How does a small protein grip a surface where oily side chains lie among charged ones? The site here is mostly helical, with phenylalanine, isoleucine and methionine alongside glutamates and arginines, so a binder has to cover nonpolar surface while accommodating polar groups that are otherwise content in water.

The target is the bifunctional adenosylcobinamide kinase/adenosylcobinamide-phosphate guanylyltransferase of Kitasatospora purpeofusca, possibly just one domain of it: MITLVLGGRRSGKSDIAQEVVGSGPVTYLATLVADTPVTEARVARHRSVRPASWRVVEEPREIAAVLRASEGTVLVEDLTGWVGNDVEGADFESLAFALGSRAGDTVLVSEDVSAVRGRLPAAEERYYDRLGELNQIVSRMAQRVLYVVAARAVEVPRWHPEGSGIVPLDARPGYGLPSA

The starting design is a 69-residue minibinder: DAIRIENLYNAMLYLFPENAKEIKKRYKKIKKKFDGDDKKILKEVMKLFVEARKKKSKEKIKKFAKKAN

Every structure and binding effect below is a computational prediction, with no experimental measurement behind it. Each candidate is built on the best design so far, called the baseline, and compared with it.

## Candidate 1: N10Y/F16H

The binder's Asn10, in helix 1, grazes the target's Arg140 and Arg158, while its loop residue Phe16 rests against Glu93. With both replaced, the modelled interaction gets much weaker. Tyr10 only brushes Arg140, and His16 hydrogen-bonds to Glu93. Neither replacement can be blamed individually, and the starting design remains the baseline.

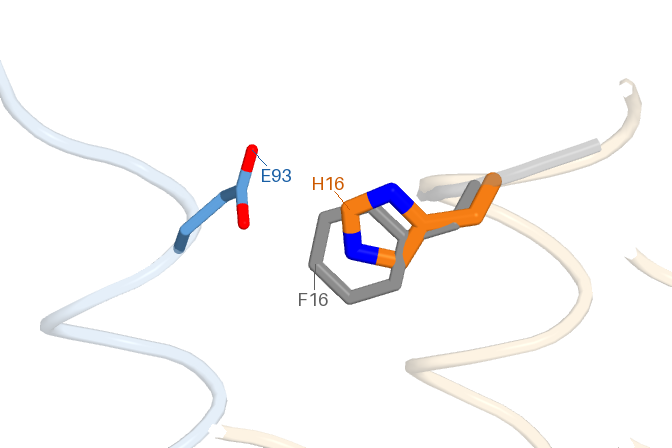
F16H beside the target's Glu93, with the old side chain in gray, the new one in orange and target residues in blue. Each close-up shows one of several predicted models, with close polar atoms joined by dashes; some don't hold up in repeat predictions, and the text doesn't count them.

## Candidate 2: R53M

Arg53, in binder helix 3, forms salt bridges with the target's Asp91 and Glu93 and a hydrogen bond to Ser94. Methionine here is predicted to bind better. Met53 lies against Glu93 and Phe97, and the binder's Phe49 gains contact with Ala96. Covering an aromatic ring is probably worth more than salt bridges that compete with water. R53M enters the baseline.

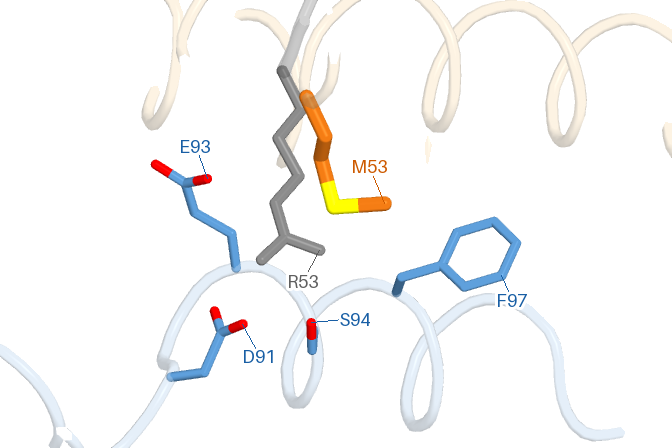
R53M with the target's Asp91, Glu93, Ser94 and Phe97.

## Candidate 3: N7F

Asn7, in binder helix 1, hydrogen-bonds to the target's Gln143. Predicted affinity falls sharply with phenylalanine. The ring contacts Met141 and Gln143 but cannot supply that hydrogen bond, and it may be too bulky for the space.

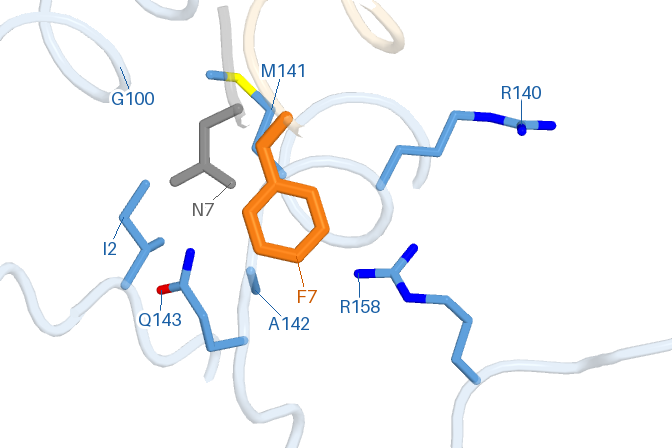
N7F amid target residues including Met141, Ala142 and Gln143.

## Candidate 4: K28E

Lys28, in binder helix 2, has no lasting contact with the target. Reversing its charge leaves predicted binding essentially unchanged. Glu28 is also out of reach, which probably explains the indifference, and the baseline keeps lysine.

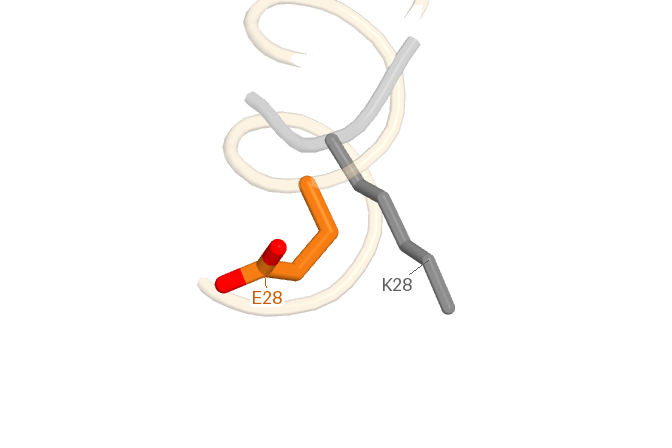
K28E, with no target residue close enough to draw.

## Candidate 5: R4Y

Arg4, in binder helix 1, lies along the target's Gly100, Arg102 and Ala103 and hydrogen-bonds to the Ser101 backbone. Tyrosine is expected to hurt. It bonds to the backbone of Leu99, Gly100 and Arg102, but the binder's Asn7 trades Gln143 for the Ala142 backbone, and its Leu8 loses Phe97 and Gly100. Accommodating the rigid ring seems to unseat the helix.

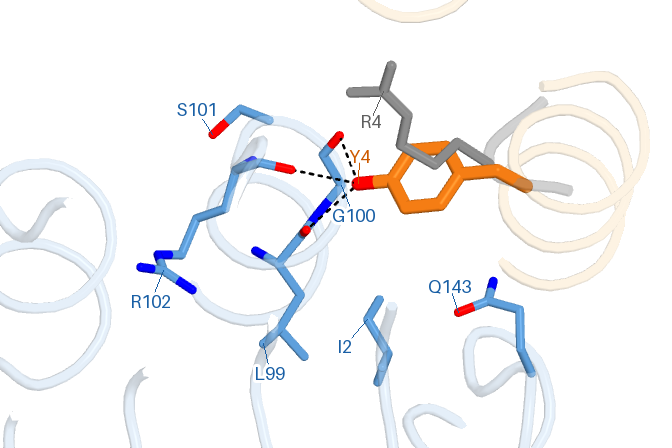
R4Y near the target's Leu99, Gly100, Ser101 and Arg102, with the old binder laid onto the new pose.

## Candidate 6: R4H

The binder's Arg4, with its bond to the target's Ser101 backbone, now becomes histidine. The replacement is computed to be unfavorable. His4 bonds to the Arg102 backbone and touches Ala103, but loses Gly100 and Ser101. A ring may follow this stretch of backbone less well than a flexible chain.

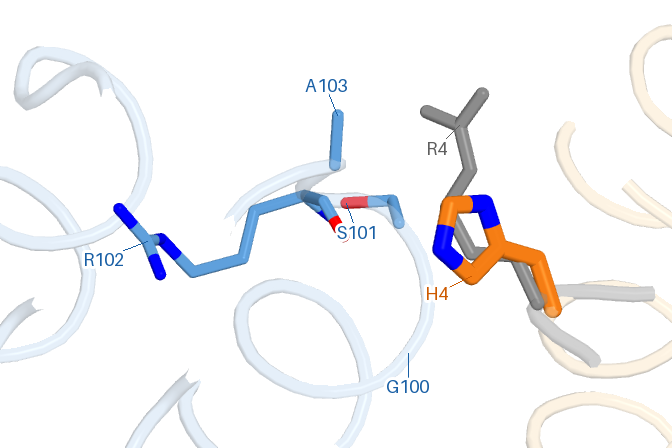
R4H with the target's Gly100, Ser101, Arg102 and Ala103.

## Candidate 7: K56N

Lys56, in binder helix 3, makes a salt bridge to the target's Glu93. With asparagine, predicted affinity holds roughly steady. Asn56 hydrogen-bonds to Glu93 while the binder's Lys60 takes over the salt bridge, which likely compensates. Lys56 stays in the baseline.

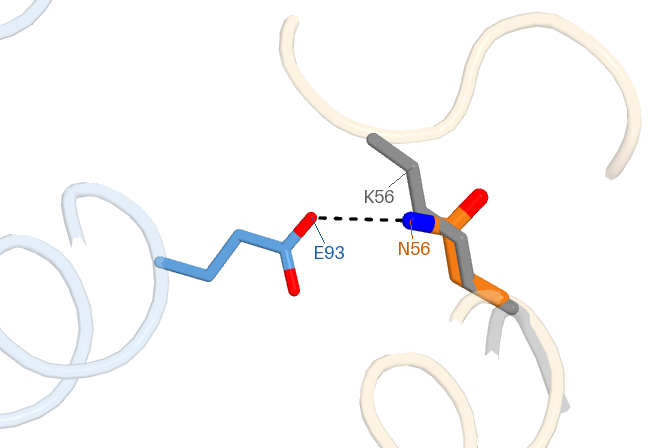
K56N next to the target's Glu93.

## Candidate 8: R4K/L8R

In binder helix 1, Arg4 follows the target from Gly100 to Ala103, and Leu8 covers Phe97 and Gly100. This candidate is predicted to bind far worse, and no reliable bound arrangement emerges. Forcing a charge against Phe97 is a plausible cause, although the two replacements are not tested separately.

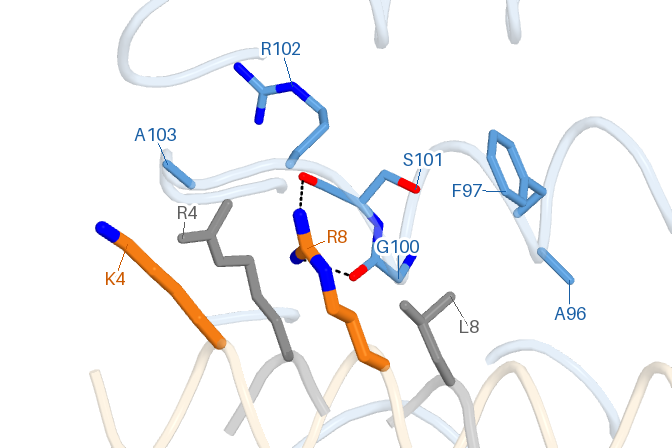
R4K/L8R with target residues including Phe97, Gly100, Ser101 and Arg102.

## Candidate 9: N7S

Serine replaces the binder's Asn7, the hydrogen-bond partner of the target's Gln143. The modelled interaction gets stronger. Ser7 keeps that bond, nestles against Met141 and bonds to its backbone. The binder's Asn10 and Arg4 also gain bonds to the backbone of Arg140 and Arg102, respectively. A small polar side chain apparently lets the helix settle in, consistent with the poor result for phenylalanine. N7S is carried forward.

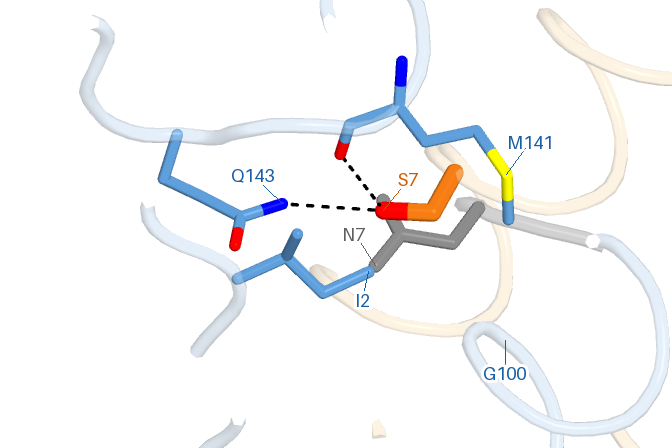
N7S with the target's Ile2, Gly100, Met141 and Gln143.

## Candidate 10: L15K

Leu15, in binder helix 1, sits against the target's Glu93 and Ile137. Lysine brings a steep drop in predicted affinity, and the complex cannot be modelled with confidence. Although it could in principle pair with Glu93, burying its charge beside Ile137 probably costs too much.

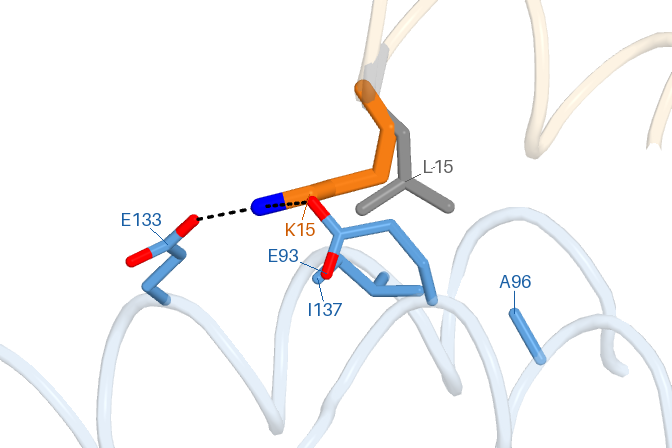
L15K among the target's Glu93, Ala96, Glu133 and Ile137.

## Candidate 11: V50E

Val50, in binder helix 3, touches the target's Phe97. Glutamate is computed to be highly unfavorable, leaving the binder's placement uncertain. A carboxylate would likely have to shed water beside the ring with nothing to repay the loss.

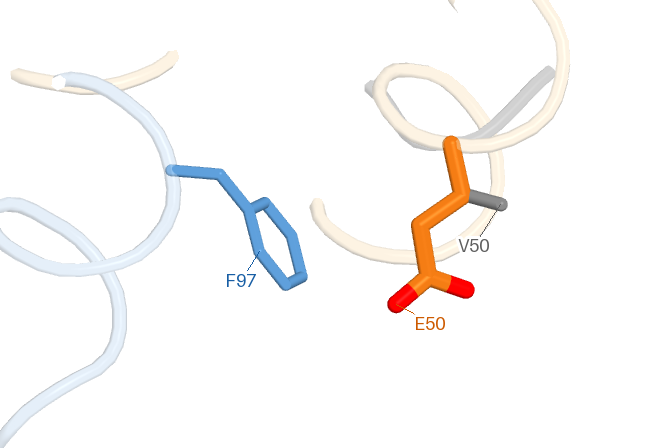
V50E by the target's Phe97, with the variant laid onto the earlier design's pose.

## Candidate 12: I3R/F16L

The binder's Ile3, early in helix 1, contacts the target's Gln143, and its Phe16 contacts Glu93. Together, these replacements are expected to hurt. Arg3 still reaches Gln143, but Leu16 falls away from the target and the binder's Met53 loses Phe97. Both candidates that remove Phe16 fare worse, suggesting that its ring matters, though each carries a second replacement.

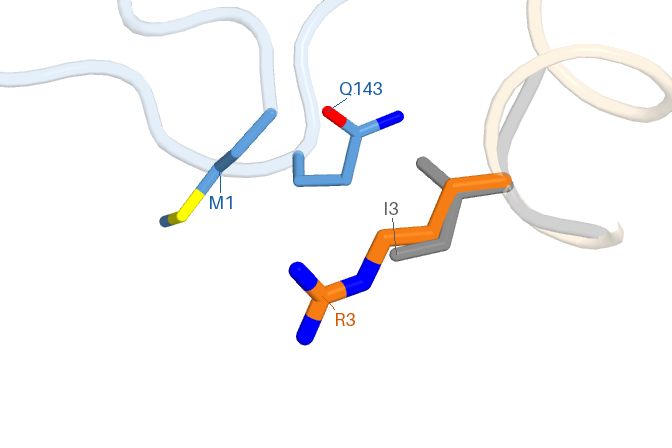
I3R beside the target's Met1 and Gln143.

## Candidate 13: R4Q

In this baseline, the binder's Arg4 bonds to the backbone of the target's Ser101 and Arg102 and touches Ala103. Glutamine makes little difference to predicted binding. It bonds to the backbone of Gly100, Ser101 and Arg102, suggesting that flexible hydrogen bonding matters more here than charge. Arg4 is retained.

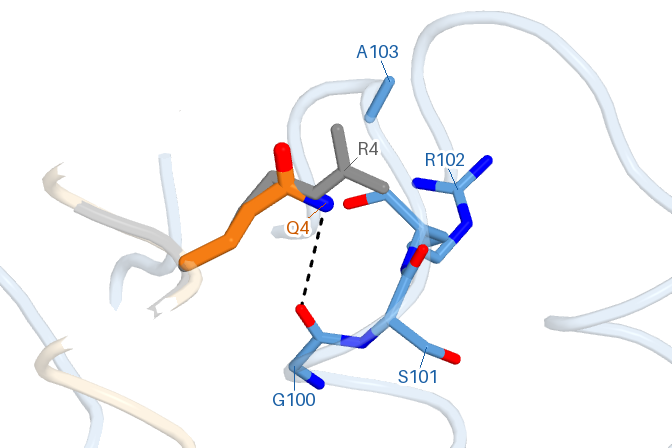
R4Q alongside the target's Gly100, Ser101, Arg102 and Ala103.

## Candidate 14: E6Q/L8T

In binder helix 1, Glu6 makes no persistent target contact, whereas Leu8 covers Phe97 and Gly100. The modelled interaction becomes far weaker. Gln6 stays clear of the target, Thr8 only skims Gly100 and Met141, and the binder's Asn10 loses Arg140. Threonine's failure to reach Phe97 is the likelier cause, though the pairing leaves that unproven.

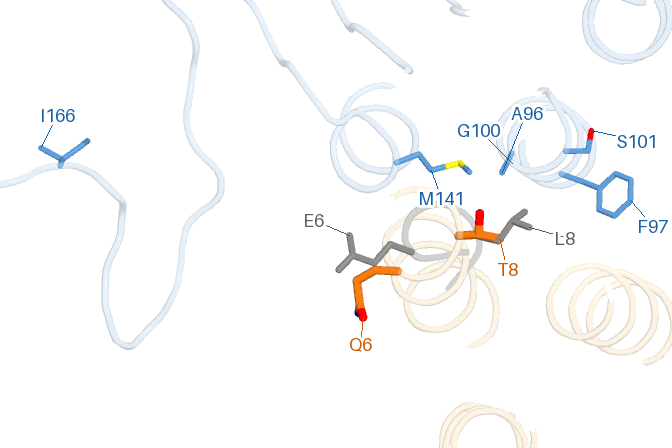
E6Q/L8T with target residues including Phe97, Gly100 and Met141.

## Candidate 15: I3N/K28E

The binder's Ile3 leans on the target's Gln143, while its Lys28 remains off the interface. Predicted affinity rises. Asn3 still touches Gln143, and Glu28 makes no stable contact. Since K28E alone was neutral on an earlier baseline, I3N probably accounts for the gain, but the contacts do not explain it. Both replacements join the baseline.

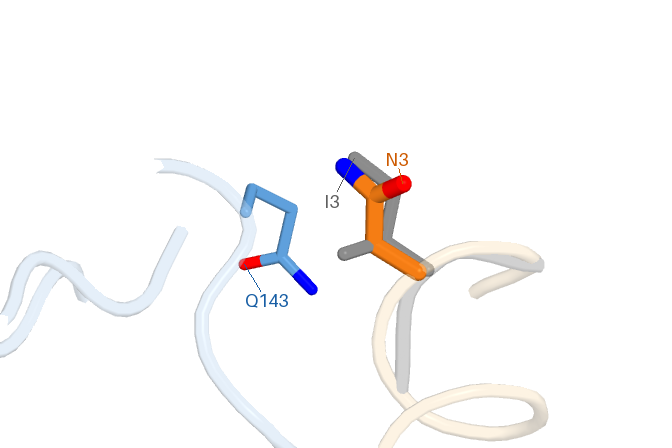
I3N against the target's Gln143.

## Candidate 16: A2K/R4Q

The binder's Ala2 has no regular target partner, and its Arg4 runs along Gly100 to Ala103. This candidate is predicted to bind about as well as the baseline, which stands. Lys2 finds no partner either, while Gln4 again bonds to the backbone of Gly100, Ser101 and Arg102, apparently substituting adequately for arginine.

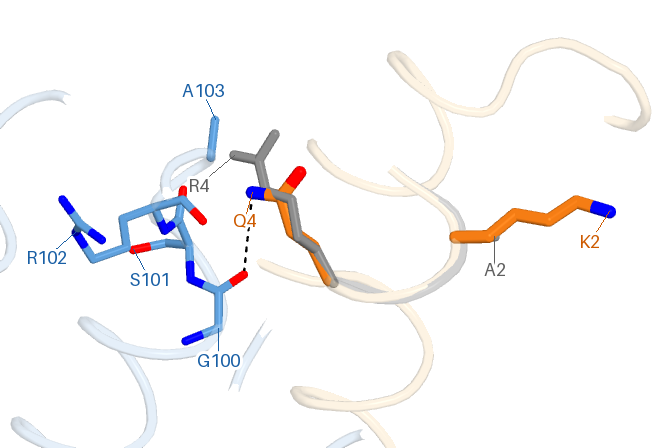
A2K/R4Q with the target's Gly100, Ser101, Arg102 and Ala103.

## Candidate 17: M46Q

Met46, in binder helix 3, contacts the target's Phe97 and Ser101. Glutamine is computed to be roughly neutral. It keeps Phe97 and hydrogen-bonds to Ser101, so this spot seems to tolerate an uncharged polar group of similar size. The baseline keeps methionine.

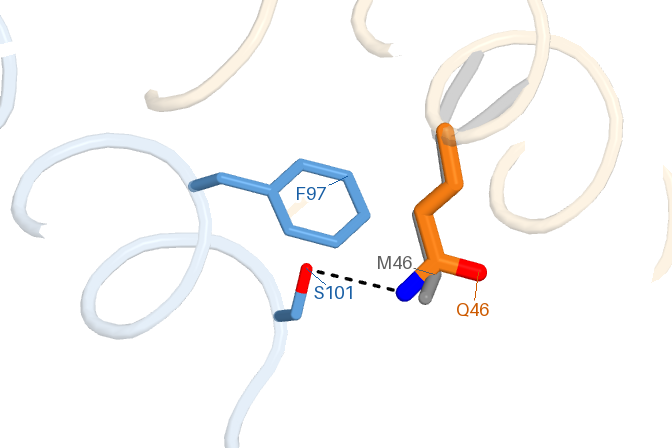
M46Q with the target's Phe97 and Ser101.

## Candidate 18: M46R

Arginine now replaces the same binder Met46, beside the target's Phe97 and Ser101. The modelled interaction weakens. Arg46 touches both and hydrogen-bonds to Ser101, much like glutamine, so contacts alone do not explain the loss. Its charge or greater length may be responsible.

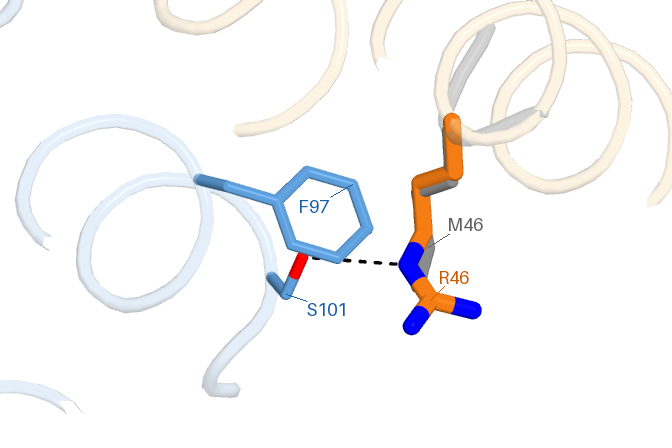
M46R with the target's Phe97 and Ser101.

## What this target wants

The best design overall is candidate 15, which carries I3N/N7S/K28E/R53M. It is predicted to bind far better than the start, with a confidently modelled interface.

Its sequence is: DANRIESLYNAMLYLFPENAKEIKKRYEKIKKKFDGDDKKILKEVMKLFVEAMKKKSKEKIKKFAKKAN

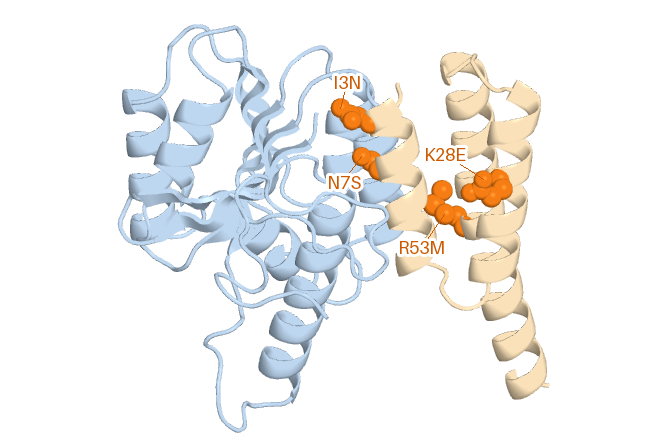
The whole final complex, with the target in pale blue, the binder in pale orange and side chains that differ from the start as orange spheres.

The predictions favor nonpolar cover over the target's Phe97, supplied by the binder's Leu8, Met46, Phe49, Val50 and Met53, and over Ile137, supplied by Leu15 and Tyr14. Methionine at binder position 53 is preferred to a salt-bridging arginine. Charge in this patch looks best avoided: it fares poorly at positions 15, 46 and 50, and in a paired replacement at 8, although neutral glutamine is tolerated at 46.

Along the target's backbone, the predictions favor well-fitted hydrogen-bonding side chains over rings. That means arginine or glutamine at binder position 4, facing Gly100 to Ala103, and a small serine at 7, facing Met141 and Gln143. More tentatively, they support asparagine at 3 and keeping Asn10 and Phe16. The target's Glu93 accepts either lysine or asparagine at binder position 56, at least with Lys60 nearby, while positions 2 and 28 appear to matter little.